Q: The target is a bacterial DUF2383 domain-containing protein: MSTTKTDDINQLNSFLRGEISAVETYGQCIEKIDDPTLTAKLVQLKRSHEERTRKLAAKIRELGGKPSSGSGAWGSFAKLVEGGAKVFGKEAAIAALEEGEDHGRDDYRDDLDKLSSSVRPFIISEIKPAQERTHNELSRIKSSM

The starting design is a 67-residue minibinder: SRAGVRRFYQFYYERDRSLRAEVRRLRREIAESDDDDENAEREDDIADILSVIRKIRRLFEKLMALA

In silico complex, binder last:
Amino acid sequence: MSTTKTDDINQLNSFLRGEISAVETYGQCIEKIDDPTLTAKLVQLKRSHEERTRKLAAKIRELGGKPSSGSGAWGSFAKLVEGGAKVFGKEAAIAALEEGEDHGRDDYRDDLDKLSSSVRPFIISEIKPAQERTHNELSRIKSSM
Amino acid sequence: SRAGVRRFYQFYYERDRSLRAEVRRLRREIAESDDDDENAEREDDIADILSVIRKIRRLFEKLMALA
């Protein structure tokens, strides 16, 4: 039987879980960092990830799938970030956000070909440019610290 | 602090162990099931978890270098 639609839904949900974890991680870091200029920048990055969750969920519903409501295994990453920030301060929080952004870049680069030709343009046009922008902005933030 | 670093090491270890146990559980479910569609979904979940395990280890190593 054709599993193309099911494969697309599963892969989009994998991307969605990663984005949900990013939202959680940015939220935790914003709460813990006592630096209003820095947190204002992080809020804008978080909003980009939130918009991506909405777009991914909408695409999944369009395909007849059920969007994931949780980060799944990626919740463990958020927990580690929280623990690390308590011990190592804001440098740890920024390093963790960078690892999350690196993962997003790698995910959309490496797993794009798992999507059908009808769905792949959605990631290329609607999601990947936003990921590149948040990755670049976080790198600038880290280098200015 | 040393106590904080030890608690952080414990957080990492417990999270890594929990994720690896989940992979083992999913593998057992695959071995016990003939449902190809559900097993494909389980394989996708395993791949996702293995990716998280790798990224958590990389983050942990970066943070321990700060200590």
């Amino acid at each position: 039987m054709s599993t193309t639609k099911t494969d697309d839904i599963n892969q989009l949900n994998s991307f969605l879980r990663g984005e949900i974890s990013a939202v959680e991680t940015y939220g935790q870091c914003i709460e813990k960092i006592d630096d209003p200029t820095l947190t204002a920048k992080l809020v804008q990055l978080k909003r980009s990830h939130e918009e991506r969750t909405r777009k991914l969920a909408a695409k999944i519903r369009e395909l007849g799938g059920k969007p994931s409501s949780g980060s799944g295994a990626w919740g463990s990453f958020a927990k580690l970030v929280e623990g690390g920030a308590k011990v190592f301060g804001k440098e740890a929080a920024i390093a963790a956000l960078e690892e999350g952004e690196d993962h997003g870049r790698d995910d959309y680069r490496d797993d794009l070909d798992k999507l059908s030709s009808s769905v792949r343009p959605f990631i290329i046009s609607e999601i990947k440019p936003a990921q590149e922008r948040t990755h670049n902005e976080l790198s600038r933030i880290k280098s200015s610290m | 602090s040393r106590a904080g670093v030890r608690r952080f090491y414990q957080f990492y270890y417990e999270r890594d162990r929990s994720l690896r146990a989940e992979v083992r559980r999913l593998r057992r479910e695959i071995a016990e099931s003939d449902d190809d569609d559900e097993n494909a979904e389980r394989e996708d979940d395993i791949a996702d978890i293995l990716s998280v395990i790798r990224k958590i280890r990389r983050l942990f190593e970066k943070l321990m270098a700060l200590a």

Where do they meet?

A: Two binder helices lie against a mostly helical site. The target offers a nonpolar stretch formed by A73, W74, F77, L80, G83, G84, F88, A92 and A96, bordered by charged residues such as R17, E98 and E99. All structures and outcomes here are computed rather than measured, with each effect inferred by comparing how the predicted interfaces score.

Q: What does the binder mutation R15L do?

A: R15, in the binder's first helix, hydrogen-bonds to target S76. The calculation favors leucine, and this design becomes the running best, on which further mutations are made. L15 rests against S76, while binder K62 loses its packing with target E99. Nonpolar contact probably serves this spot better than a hydrogen bond from a long, flexible side chain.

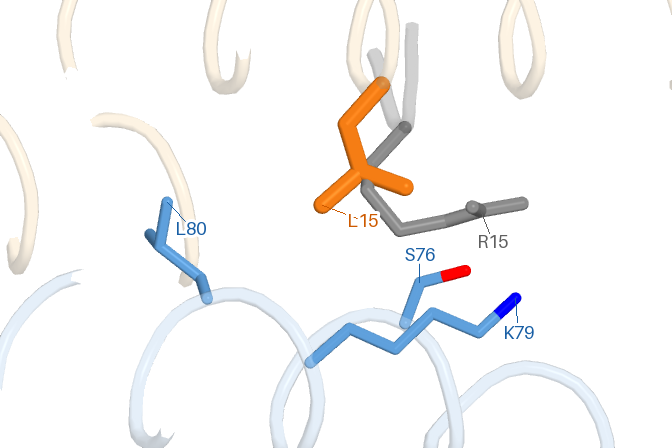
R15L is shown near target S76, K79 and L80, with the old side chain gray, the new one orange and target residues blue. These views use one predicted model apiece and draw its polar contacts as dashes; only those that persist from model to model count as bonds in the text.

Q: What about F8Q, in the same helix?

A: Binder F8 lies across target L80, G83, G84 and F88. Predicted affinity is lower with glutamine. Q8 hydrogen-bonds to the L80 backbone and touches G83, while binder L63 and M64 pick up target G84 and F88, respectively. Glycines leave a shallow surface that a flat ring probably covers better than an amide.

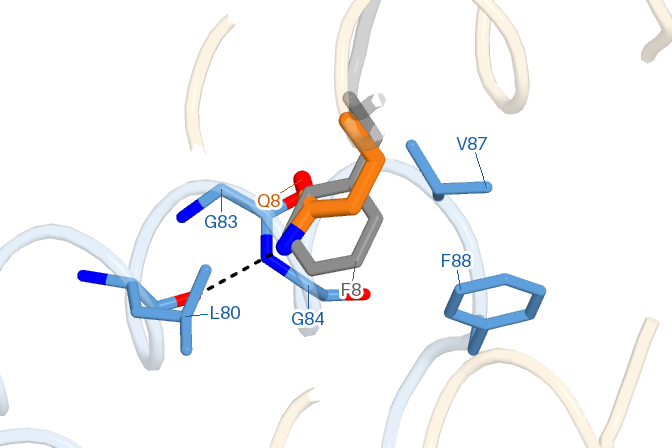
F8Q is shown with target L80, G83, G84 and F88.

Q: How does V5F fare?

A: Binder V5 touches target F88. The design is inferior by the score. F5 reaches target V87 as well as F88, but binder A67 loses its contact with F88, so the larger ring may disturb the neighboring packing.

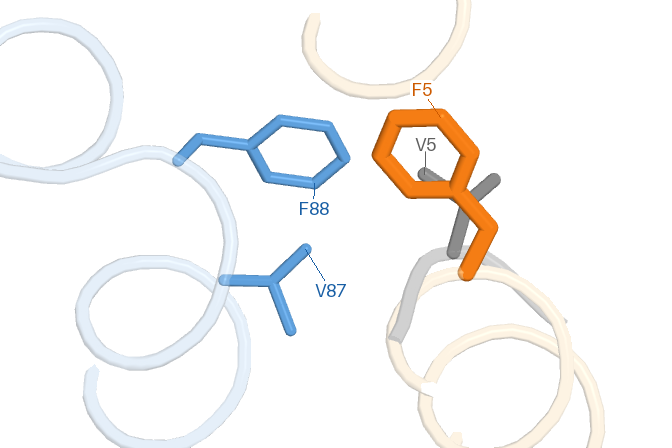
V5F appears beside target V87 and F88.

Q: And F8D?

A: This replaces the ring covering target L80, G83, G84 and F88, and the calculation disfavors it. D8 only grazes the surface around the glycines, and binder V5, Y12 and L19 lose their contacts with target F88, L80 and S76, respectively. As with glutamine, a polar group seems a poor substitute on this nonpolar patch.

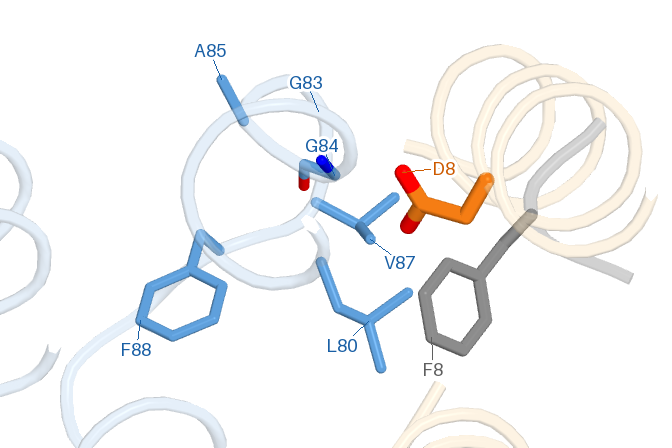
F8D is drawn with target L80, G83, G84, A85, V87 and F88.

Q: What happens with L19F?

A: In the running best, binder L19 sits against target S76. Phenylalanine is predicted to destabilize the complex. It touches both A73 and S76 on the target, so the contacts alone do not explain the loss.

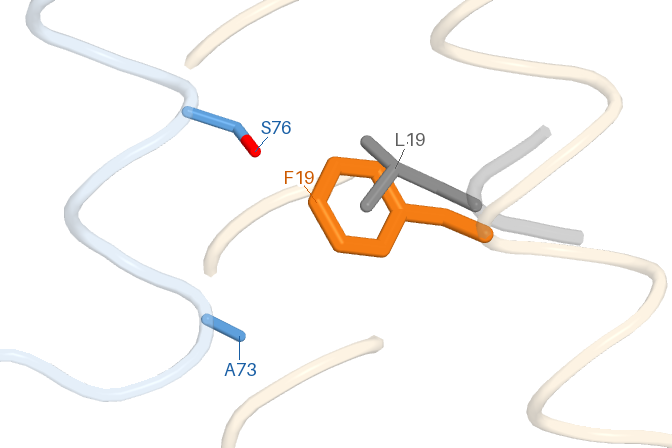
L19F is shown next to target A73 and S76.

Q: What does D48W do in the second helix?

A: Binder D48 lies against target R17 and forms a salt bridge with it. Predicted affinity drops. W48 contacts target R17 and W74, and binder L19 gains target A73, but the salt bridge is gone. The added packing apparently cannot replace the charge pairing.

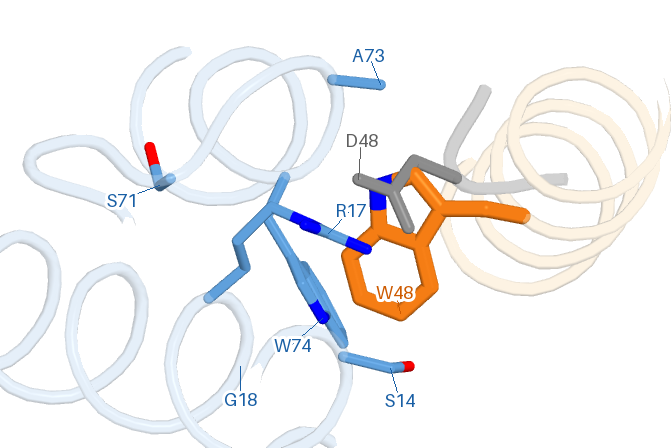
D48W appears with target S14, R17, A73 and W74.

Q: How about L63Q?

A: Binder L63 nestles against target F88 and A92. Glutamine is disfavored by the calculation. It keeps F88 but loses A92, and binder K62 gives up its salt bridge to target E98. An amide probably matches this nonpolar surface less well than leucine.

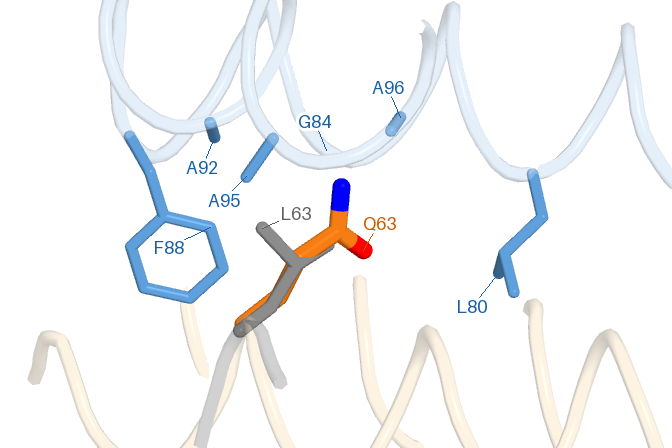
L63Q is shown among target G84, F88, A92 and A95.

Q: What comes of L19Q?

A: The binder's leucine touches target S76, and replacing it leaves the score about the same, so L19 stays. Q19 also rests on S76. Given the phenylalanine result, this position may tolerate polarity more readily than a bulky ring.

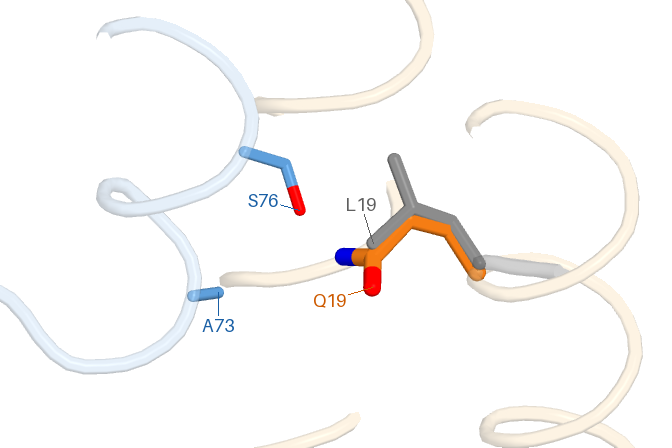
L19Q is drawn beside target A73 and S76.

Q: And L63V?

A: This shortens the side chain that meets target F88 and A92. By the score, the design is inferior to the running best. V63 still touches both, although binder L15 loses target S76. Since glutamine also falls short, leucine's length and shape may matter along with its nonpolar character.

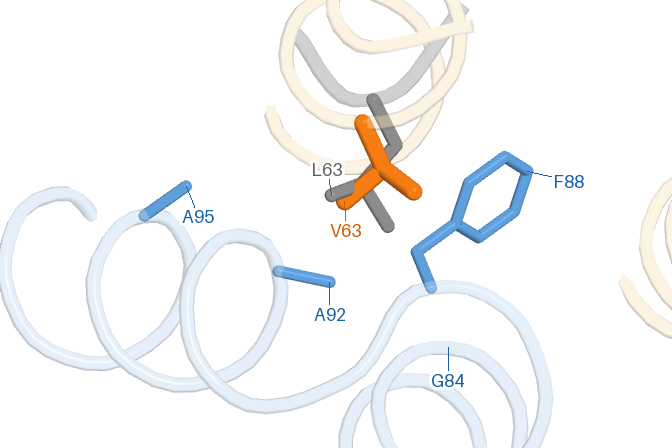
L63V appears with target G84, F88, A92 and A95.

Q: What is the effect of V5I?

A: Binder V5 leans on target F88. Predicted affinity is essentially unchanged, and valine is kept. Isoleucine makes the same contact, suggesting room for a small extension, though not for the ring of V5F.

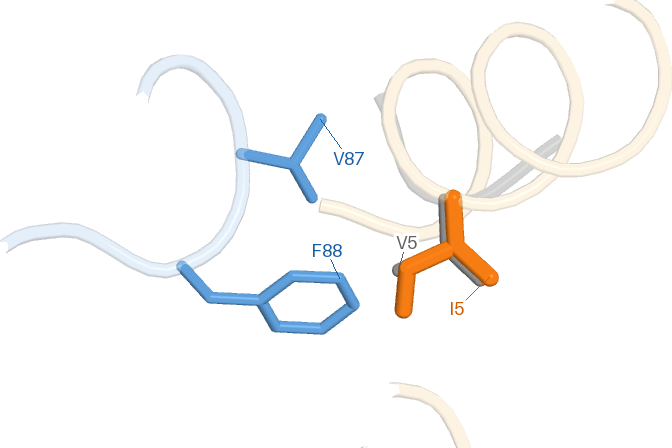
V5I is shown near target V87 and F88.

Q: How does F11N compare?

A: In the running best, binder F11 lies against target K79 and L80. The calculation has no clear preference, so F11 remains. N11 makes no stable contact with the target, which suggests that the ring brings little net benefit despite touching it.

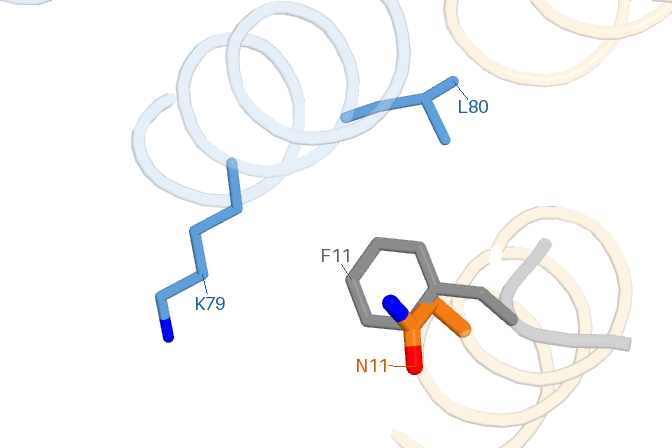
F11N is drawn with target K79 and L80.

Q: What about L59P?

A: Binder L59, in the second helix, contacts target F77, L80 and A96. Proline is predicted to destabilize the complex severely. The binder can no longer be placed reliably, so there are no new contacts to interpret. Proline lacks the backbone NH needed for helical hydrogen bonding, and it probably distorts the helix while removing central packing.

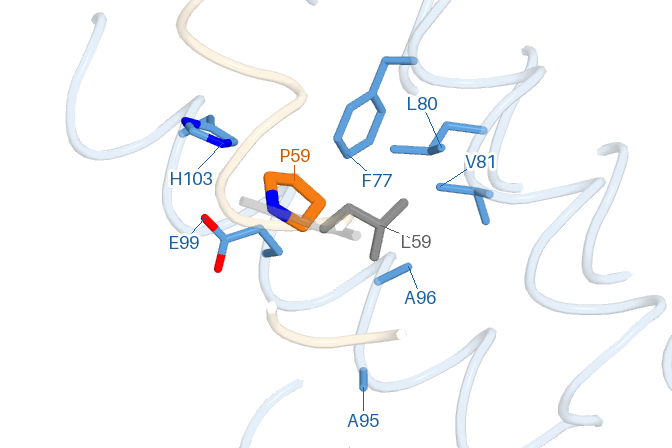
L59P is shown with target F77, L80, V81, A95 and A96.

Q: What does D44T do?

A: Binder D44 only brushes target N10. Predicted affinity is much higher with threonine, and the running best becomes R15L+D44T. T44 settles against N10, binder D45 gains a salt bridge to target R17, and binder D36 touches target M1 and hydrogen-bonds to its backbone. Removing a charge from this acidic stretch of the binder may let the helix sit closer, spreading the benefit beyond the mutated residue.

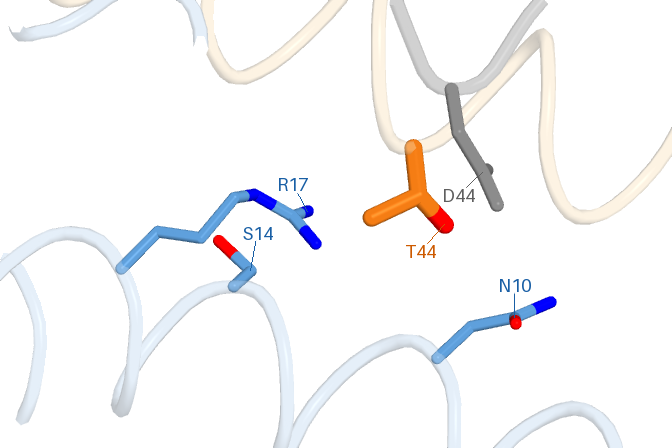
D44T appears beside target N10, S14 and R17.

Q: On that background, what about D48H?

A: Binder D48 now touches and hydrogen-bonds to target S14 while pairing with R17. The calculation strongly disfavors histidine. H48 instead hydrogen-bonds to the backbone of target S71 and A73 and leans on W74. Binder L15 gains target K79, but binder D36 and T44 lose their hold on target M1 and N10. Together with D48W, this suggests that the aspartate anchors this part of the helix to R17.

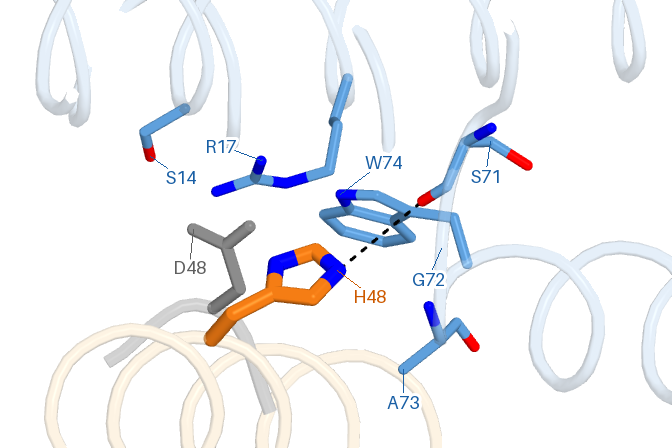
D48H is drawn with target S14, R17, S71, A73 and W74.

Q: And E41A?

A: Binder E41 makes only glancing contact with target N10. The score is about level, and the mutation is not carried forward. Alanine skims N10 too, so this position probably contributes little to the interface.

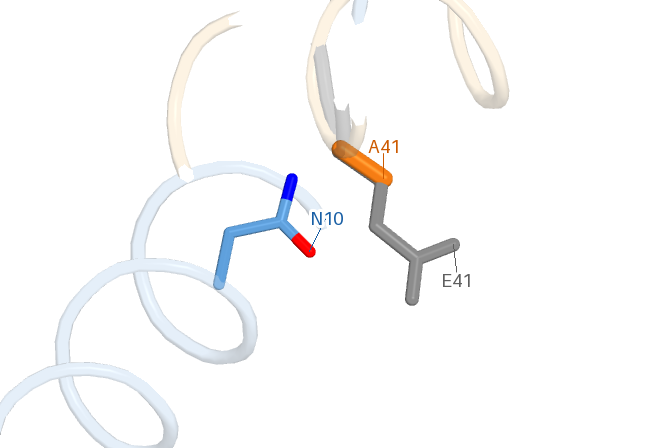
E41A is shown near target N10.

Q: How does K55V fare?

A: Binder K55 lies along target W74, F77 and H103 and forms a salt bridge with D106. Valine is superior by the score and joins the running best. It keeps the ring contacts without the salt bridge, while binder S51 gains target W74 and binder L15 gains target K79. A compact nonpolar side chain probably suits these aromatic surroundings better than a partly buried lysine.

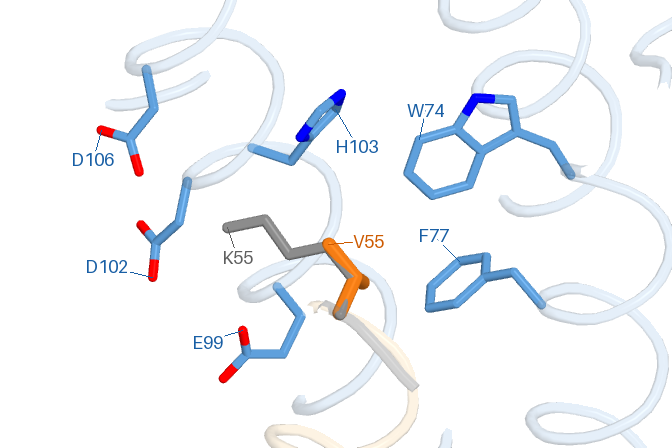
K55V appears among target W74, F77, H103 and D106.

Q: What happens with K62R?

A: Binder K62 forms salt bridges with target E98 and E99, rests against E99 and sits near the like charge of target K142. Predicted affinity hardly moves, so lysine stays. R62 retains all of this and adds contact with target A95. The shared positive charge seems to matter more than which side chain carries it.

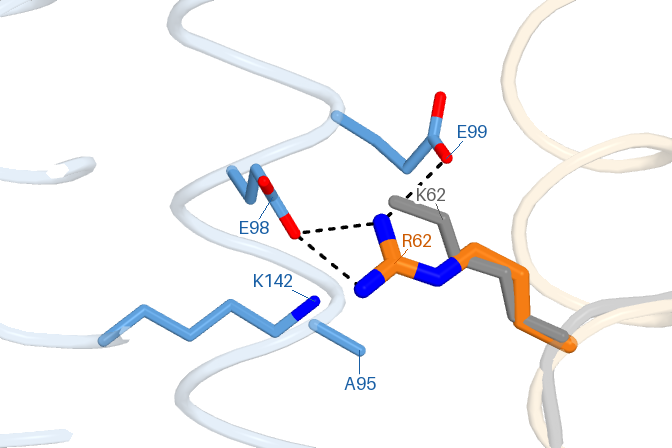
K62R is drawn with target A95, E98, E99 and K142.

Q: What about F11L?

A: Binder F11 contacts target K79 and L80. Leucine is predicted to stabilize the complex and enters the running best. L11 touches only L80. Since asparagine makes no difference here, leucine may supply useful packing without some cost of fitting the ring, though the contacts do not establish that.

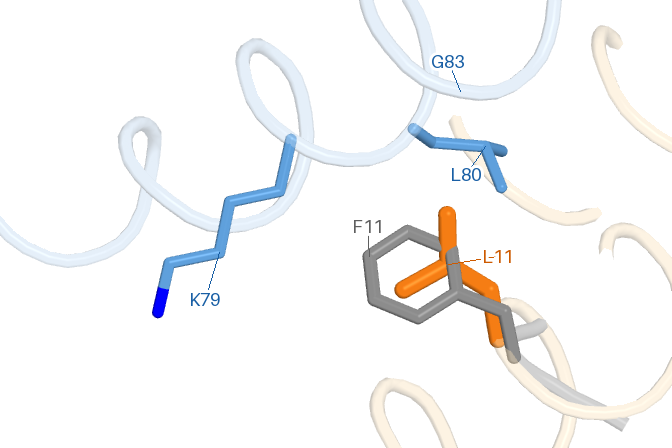
F11L is shown beside target K79, L80 and G83.

Q: Which design is best overall?

A: F11L+R15L+D44T+K55V is far superior to the start by the score, and its interface is predicted with confidence. Its sequence is: SRAGVRRFYQLYYELDRSLRAEVRRLRREIAESDDDDENAERETDIADILSVIRVIRRLFEKLMALA

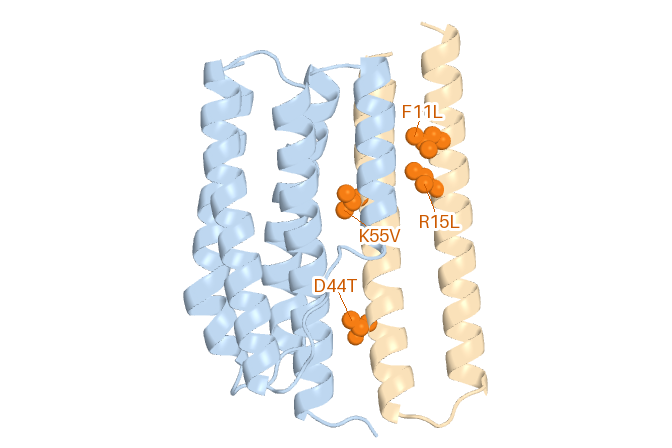
The whole final complex is shown with the target pale blue, the binder pale orange and the side chains that differ from the start as orange spheres.

Q: What does this target want from a binder?

A: The predictions favor a nonpolar core with well-matched shapes. Binder F8 supplies a ring over target G83 and G84, L59 fits among target F77, L80 and A96, and L63 meets target F88 and A92. Around these, the calculation prefers moderate aliphatic side chains: leucines at binder positions 11 and 15 near target L80, and valine at 55 against target W74, F77 and H103.

At the polar borders, it favors threonine at binder position 44 against target N10 and aspartate at 48 facing target S14 and R17. Either lysine or arginine at 62 pairs with target E98 and E99.

The predictions argue against polar replacements at binder positions 8 and 63, shortening 63 to valine, phenylalanine at 5 or 19, trading the charge at 48 for a ring, and proline in the helix at 59. Touching more of the target does not by itself raise predicted affinity, since a side chain also seems to need to preserve the contacts around it.